# Antibody Fv design against Flavobacterium ATP synthase subunit delta

The starting design is an antibody Fv that sits against a helical surface of ATP synthase subunit delta from Flavobacterium. All structures and binding outcomes here are computed predictions rather than measured results. Residues are numbered sequentially along each chain, not by an antibody scheme.

Target: MSGTRATIRYAKAFLDLAISAGNEPEVYKDMALISSTINSNEELSSFIQNPTISVSLKQSALTEVFASATGLTKSLFRLLFENKRFEILADIVSQYVLMSDENNGFQVVTVTTAIAMDAVLEAKVSDKIKEFSDKKITIVNTIDPAIIGGFILRIGDKEYNASVANRLQVLKRELSN

Starting design: VH: EVQLVESGGGLVKPGGSLKLSCAASGFTFSNFWMSWVRQTPEKRLEWVATINKNGGSTSYPDSVKGRFTISRDNAKNTLYLQMSSLRSEDTAMYYCARGGSLFAYWGQGTLVTVSS VL: DIEMTQSHKFMSTSVGDRVSITCKASQDIEFLVAWYQQKPGQSPKLLLYSMLRFLTGVPDRFTGSGSGTDFTFTISSVNAEDLAVYYCQQADDKPPTFGGGTKVEIK

Co-folded model of the target and the binder:
């Protein structure tokens, strides 16, 4: 059985608690910060994933790294310590943010890029998204080198394909006729 | 403090209709999901309806779907439950609750009796 | 729907005793269980969810344990004020569903 089901159950438990306590915005900030920090720091990610590192040390380190986090967020680290499941922490916090955004009516936008987005590409993507939606946006970036360059946006049922691969296919078709 | 005050309960005949209200105070009402939960004469607790923050999404169990409608007026800080086609098994204490699937704050309840 | 079963409707105890209330889910809900206390003439009060105490006012003597389908709510040393009906509730899947309740009484 995959960790995806456990990830959803942890995220749901903490979202339910945050909503009930009325501190969902503060917990959201914590979860988003944890997610971005793990995703941008390979040393931290490797530390969390390393099975030879004790769960006690993982709890202590994460509590120190995120010392300013809410008590509810720190209870997540304690629960993962008790269940010995720190390896799914990144997935839990990402799922929490997604569930919270969906509950608040945010528009989820999928962006496919050939490589990780830099600041220039992020600006172009953000500008293009504003043409389709005036809602607050949650971006899910997927990397697919097969598109060669540019990006593909998917917003609900709509797709905007500004990839290099697409432009080459269009050019190929035009030249064949 | 958080206060939820239900009203609108009473005696009604089978097939009848009734609209419950819940006045909310002590918190920013529009920031929270709200629910109705009922307690039968046998003291069993049953979830009845949930509505999201802006009223755009609602949900119900099969036992009341199509007969009950949850709604809210965020300008008046009030939650509603419109009940129709009432049956004897709908007899219960109806509680207004803050939350979607985890109910931390409850009102005192309003009694609905469905009887000939 | 996920059924939640509390096999004992009543439990007799004495002040100072340890009491344990059981709850069984009809399918694996991992740890997504809540416990409520309802004193006579009052509405239910949330005590625990996923073995975590609700953040304000819940005494340390209340604990939850279990995973999968079998869950236990424990009062480590019963006080007179703990005489109530206790309900479990699953929050894993819709609809949220409650156990039938267990009344704790002093003999």

Light-chain Asp28, Glu30 and Asp92 form salt bridges with target Arg9, and Asp92 also pairs with target Arg5. Light-chain Phe31, Leu32, Tyr49, Leu52 and Phe54 lie along the target from Arg9 to Ser20. Heavy-chain CDR-H3 meets target Asp16, Leu17 and Ser20, while heavy-chain Trp33 and Lys53 reach target Asn103 and Asn104. Each design is made from and compared with the baseline, the best design so far.

Design 1. Light-chain p.Tyr49Ile ranks far worse. This framework tyrosine lies against target Ala13, Asp16 and Leu17 and hydrogen-bonds to Asp16. The variant cannot be placed reliably, but isoleucine has neither the ring nor the hydroxyl, so it probably gives up both packing and the polar bond.

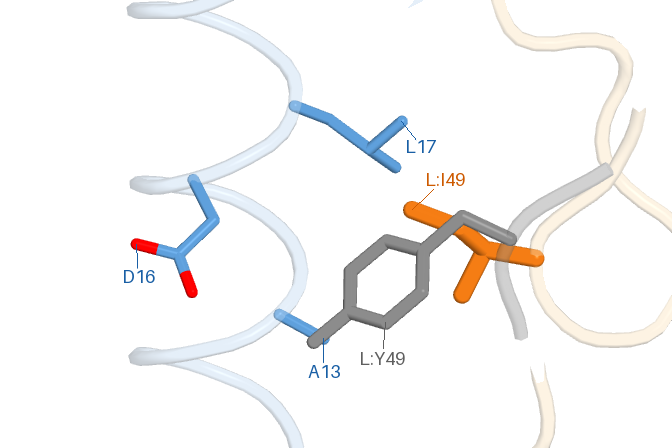
Light-chain p.Tyr49Ile beside target Ala13, Asp16 and Leu17, with the old side chain gray, the new one orange and target residues blue. Dashes in these pictures mark polar contacts in a single prediction; only those that persist from model to model count as bonds in the text.

Design 2. The calculation strongly disfavors light-chain p.Asp28Glu. In CDR-L1, the aspartate holds target Arg9 through a salt bridge and a backbone hydrogen bond. The new pose is uncertain. Glutamate keeps the charge but adds a methylene, which suggests that reach and geometry matter here.

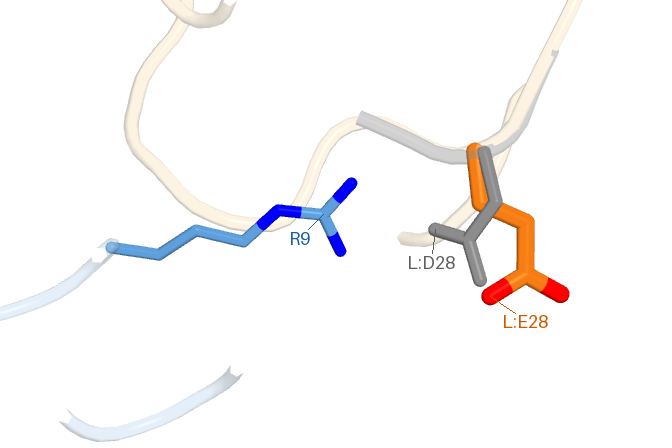
Light-chain p.Asp28Glu, overlaid on the baseline pose, with target Arg9.

Design 3. Heavy-chain p.Ser101Met ranks worse. The CDR-H3 serine hydrogen-bonds to target Asp16, and the methionine has no dependable placement. A longer, nonpolar side chain cannot replace that hydroxyl and may fit poorly beside a charged group.

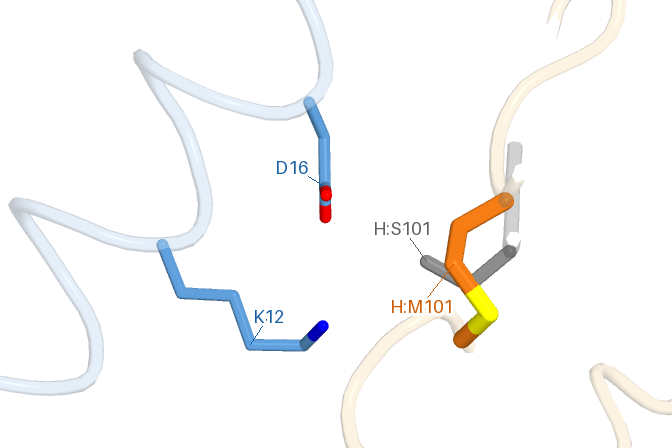
Heavy-chain p.Ser101Met with target Lys12 and Asp16.

Design 4. Light-chain p.Ile29Pro is disfavored. The isoleucine only grazes target Arg9 and the variant's pose is unresolved, so direct contacts explain little. Proline restricts the backbone and may distort CDR-L1 between its acidic residues.

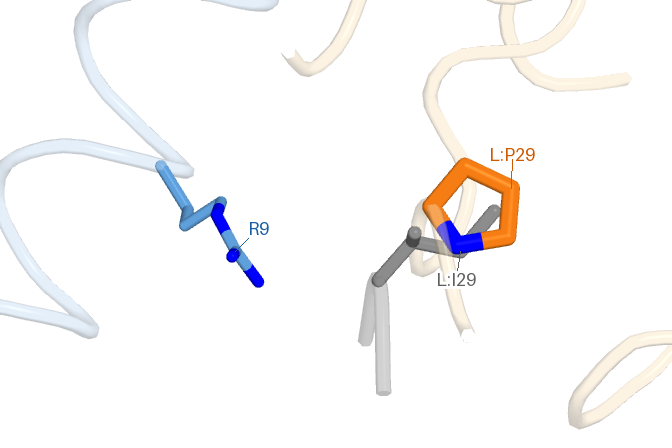
Light-chain p.Ile29Pro with target Arg9.

Design 5. With light-chain p.Phe31Tyr + p.Tyr49His, the design ranks far worse. Phe31 in CDR-L1 rests on target Arg9 and Tyr10, and Tyr49 supplies packing and a hydrogen bond at target Asp16. Neither replacement can be positioned with confidence. The shorter histidine may fail to reproduce the tyrosine's contacts, in line with design 1, but the two effects cannot be separated.

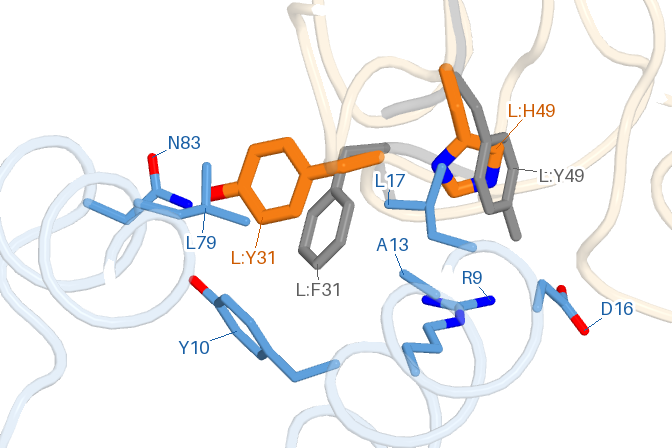
Light-chain p.Phe31Tyr + p.Tyr49His, overlaid on the baseline pose, with target residues including Arg9, Tyr10, Ala13, Asp16 and Leu17.

Design 6. Heavy-chain p.Trp33Tyr + light-chain p.Leu52Phe ranks worse. The CDR-H1 tryptophan leans on target Asn103, and the CDR-L2 leucine fits against target Phe14, Leu17 and Ser75. No reliable pose emerges for the variant. Phenylalanine may crowd the leucine's site, or tyrosine may cover less surface than tryptophan.

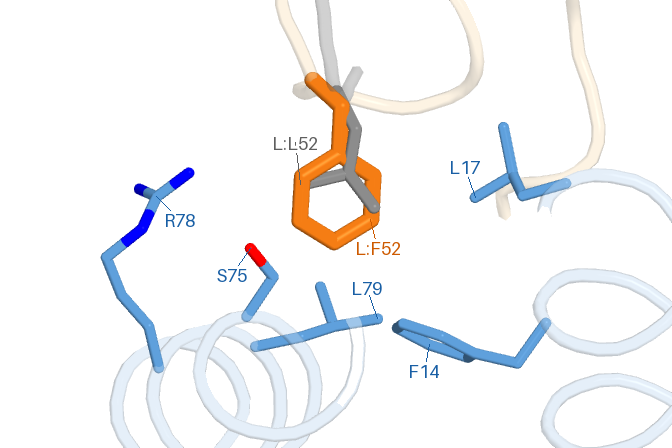
Light-chain p.Leu52Phe with target Phe14, Leu17, Ser75, Arg78 and Leu79.

Design 7. Light-chain p.Phe31Ile ranks far better and becomes the baseline. Where phenylalanine contacts target Arg9 and Tyr10, isoleucine keeps only Tyr10. Light-chain Glu30 gains packing on target Ala6 but loses its salt bridge to target Arg9, and light-chain Asp28 loses its backbone bond to that arginine. The contacts alone do not explain so large a gain, though a smaller, branched side chain may sit more comfortably against the helix.

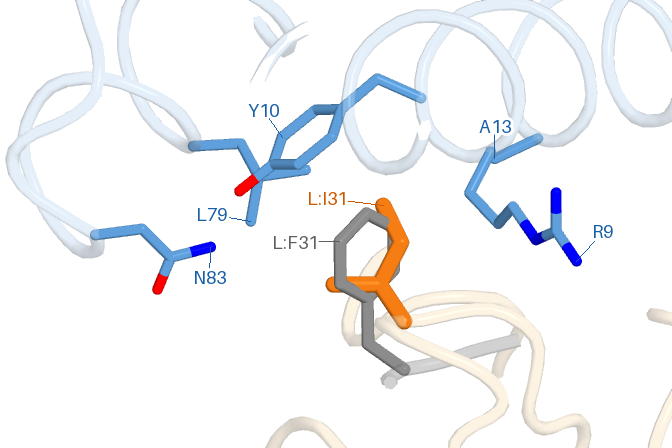
Light-chain p.Phe31Ile with target Arg9, Tyr10, Ala13, Leu79 and Asn83.

Design 8. Light-chain p.Asp28Trp is strongly disfavored. In this baseline, the aspartate engages target Arg5 through packing, a salt bridge and a backbone hydrogen bond. The tryptophan's placement is uncertain, but it removes the charge and adds bulk. Together with design 2, this points to a need for a short acidic side chain.

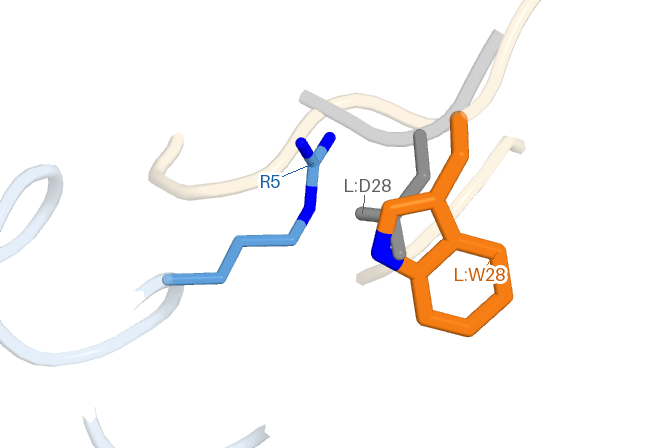
Light-chain p.Asp28Trp, overlaid on the baseline pose, with target Arg5.

Design 9. Light-chain p.Glu30Gly + p.Pro96Trp is favored by the calculation, and both mutations join p.Phe31Ile in the baseline. The glutamate's packing on target Ala6 and Arg9 shrinks to a glancing contact with Arg9. Position 96 in CDR-L3 has no consistent target contact before or after. Light-chain Asp28 regains its backbone bond to target Arg9, heavy-chain Trp33 gains a hydrogen bond to target Asn103, and heavy-chain Phe32 shifts from target Gly22 to Ile19. Glycine may relax CDR-L1, or tryptophan may adjust how the antibody chains meet, but neither can be credited alone.

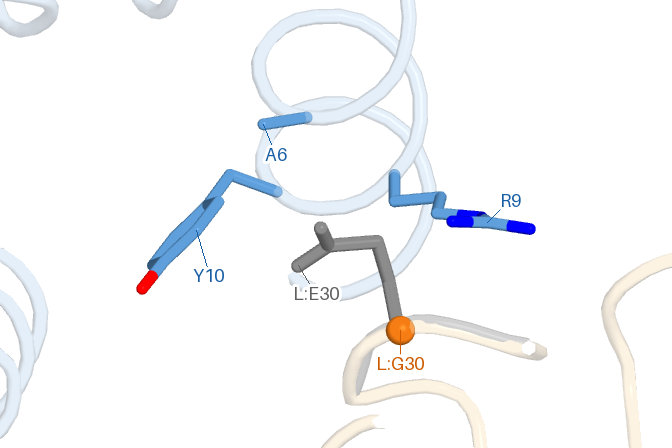
Light-chain p.Glu30Gly with target Ala6, Arg9 and Tyr10.

Design 10. Light-chain p.Ile29Val + p.Leu32Ser ranks far worse. Position 29 stays marginal to target Arg9, whereas the CDR-L1 leucine's packing on target Arg9 and Ala13 fades to a light touch with serine. Heavy-chain packing rearranges, and the hydrogen bonds from heavy-chain Trp33 to target Asn103 and from heavy-chain Ser101 to target Lys12 disappear. Lost hydrophobic bulk at light-chain position 32 is the likelier cause, although this pair does not isolate it.

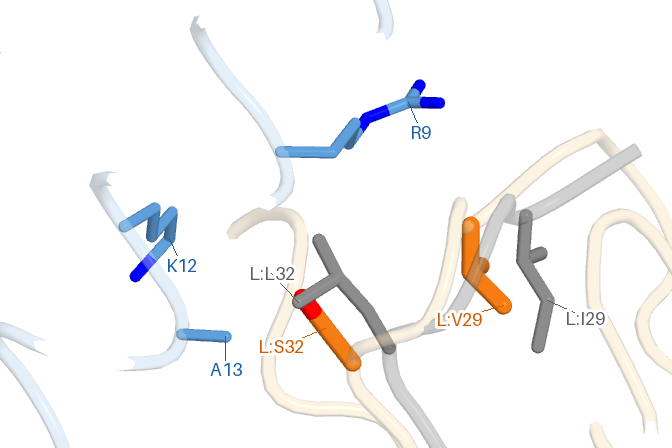
Light-chain p.Ile29Val + p.Leu32Ser with target Arg9, Lys12 and Ala13.

Design 11. Heavy-chain p.Leu102Val + p.Tyr105Phe is disfavored. Both CDR-H3 positions keep their contacts, with valine resting on target Asp16 and phenylalanine just brushing target Ser20. Heavy-chain Trp33 loses its bond to target Asn103, while heavy-chain Ser101 gains one to target Asp16 and heavy-chain Phe32 picks up target Gly22. These mixed changes offer no clear explanation.

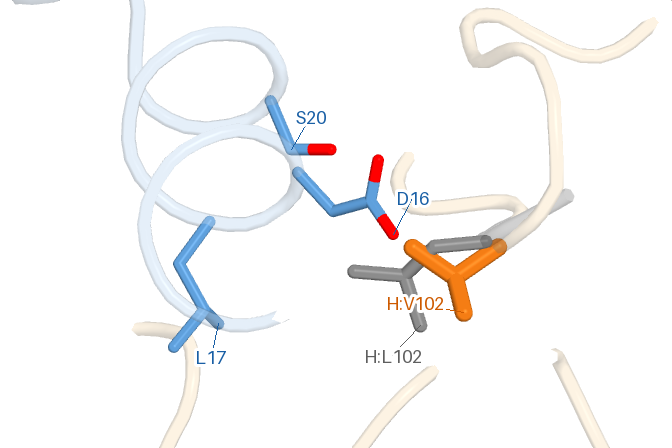
Heavy-chain p.Leu102Val with target Asp16, Leu17 and Ser20.

Design 12. On its own, light-chain p.Leu32Gly ranks far worse. Glycine removes the side chain that covers target Arg9 and Ala13, and the pose becomes uncertain. Added loop flexibility may contribute, but the feature shared with serine in design 10 is the loss of nonpolar bulk.

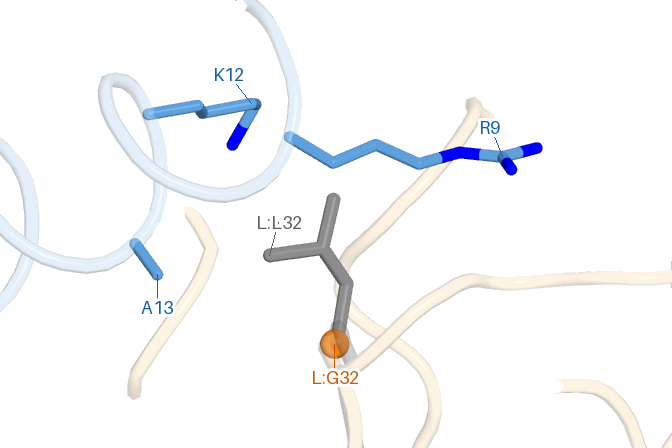
Light-chain p.Leu32Gly with target Arg9, Lys12 and Ala13.

Design 13. Heavy-chain p.Arg98Ser + light-chain p.Tyr49Ile is strongly disfavored by the calculation. The CDR-H3 arginine hydrogen-bonds to the backbone of target Ser20, which serine scarcely reaches. Isoleucine retains target Leu17 but loses the tyrosine's hold on target Ala13 and Asp16. Light-chain Leu52 also comes off target Leu17, and heavy-chain Trp33 loses its bond to target Asn103. Design 1 suggests that the tyrosine mutation could suffice, leaving the arginine's share unknown.

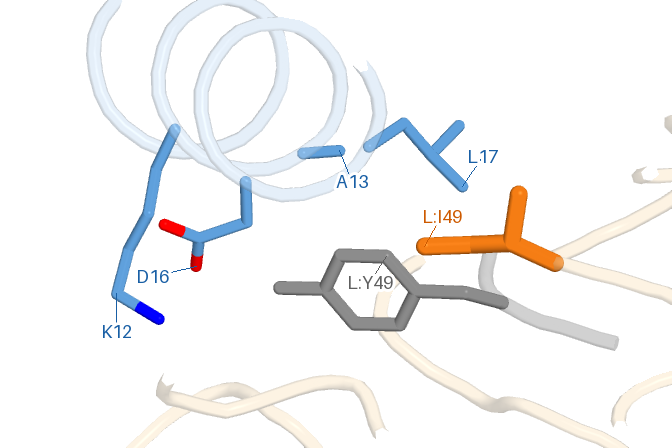
Light-chain p.Tyr49Ile with target Lys12, Ala13, Asp16 and Leu17.

Design 14. Light-chain p.Ile29Pro + p.Ser50Thr ranks worse. Proline, like isoleucine, only skims target Arg9. In CDR-L2, threonine packs against target Ala13, where serine makes faint contact with target Ala13 and Leu79. However, light-chain Asp28 loses its salt bridge to target Arg9, and light-chain Leu52 loses target Leu17. Loop distortion by proline would agree with design 4, but the threonine's own effect is unresolved.

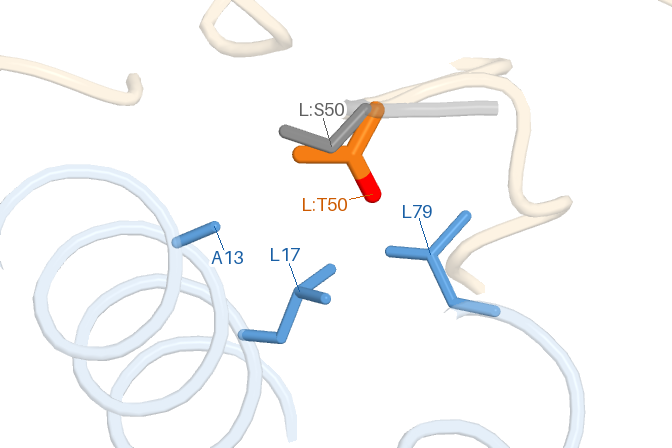
Light-chain p.Ser50Thr with target Ala13, Leu17 and Leu79.

The best design overall is design 9, which carries light-chain p.Glu30Gly + p.Phe31Ile + p.Pro96Trp and an unchanged heavy chain. It ranks far better than the start, and its interface is predicted with confidence.

Final design: VH: EVQLVESGGGLVKPGGSLKLSCAASGFTFSNFWMSWVRQTPEKRLEWVATINKNGGSTSYPDSVKGRFTISRDNAKNTLYLQMSSLRSEDTAMYYCARGGSLFAYWGQGTLVTVSS VL: DIEMTQSHKFMSTSVGDRVSITCKASQDIGILVAWYQQKPGQSPKLLLYSMLRFLTGVPDRFTGSGSGTDFTFTISSVNAEDLAVYYCQQADDKPWTFGGGTKVEIK

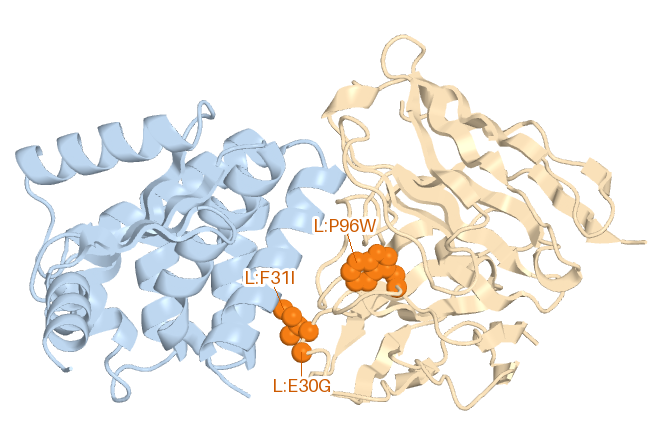
The final complex, with the target pale blue, the binder pale orange and side chains that differ from the start as orange spheres.

The predictions favor a binder that meets the target's Arg5 to Ser20 stretch with well-placed charges and closely fitted hydrophobic side chains. Light-chain Asp28 and Asp92 serve the basic end at target Arg5 and Arg9, although Asp92 is untested. In the middle, the light chain does best with a compact isoleucine at 31 against target Tyr10, a full-sized leucine at 32 over target Arg9 and Ala13, and a tyrosine at 49 that both packs and hydrogen-bonds at target Asp16. Light-chain Gly30 and Trp96 are favored as a pair.

A small polar residue is preferred at heavy-chain 101, near target Lys12 and Asp16. Light-chain Leu52 and heavy-chain Trp33, Arg98 and Leu102 also support the modelled interface, though the case for keeping them rests on paired mutations. The predictions argue against lengthening or enlarging light-chain Asp28, placing proline at light-chain 29, shrinking light-chain Leu32 and replacing light-chain Tyr49.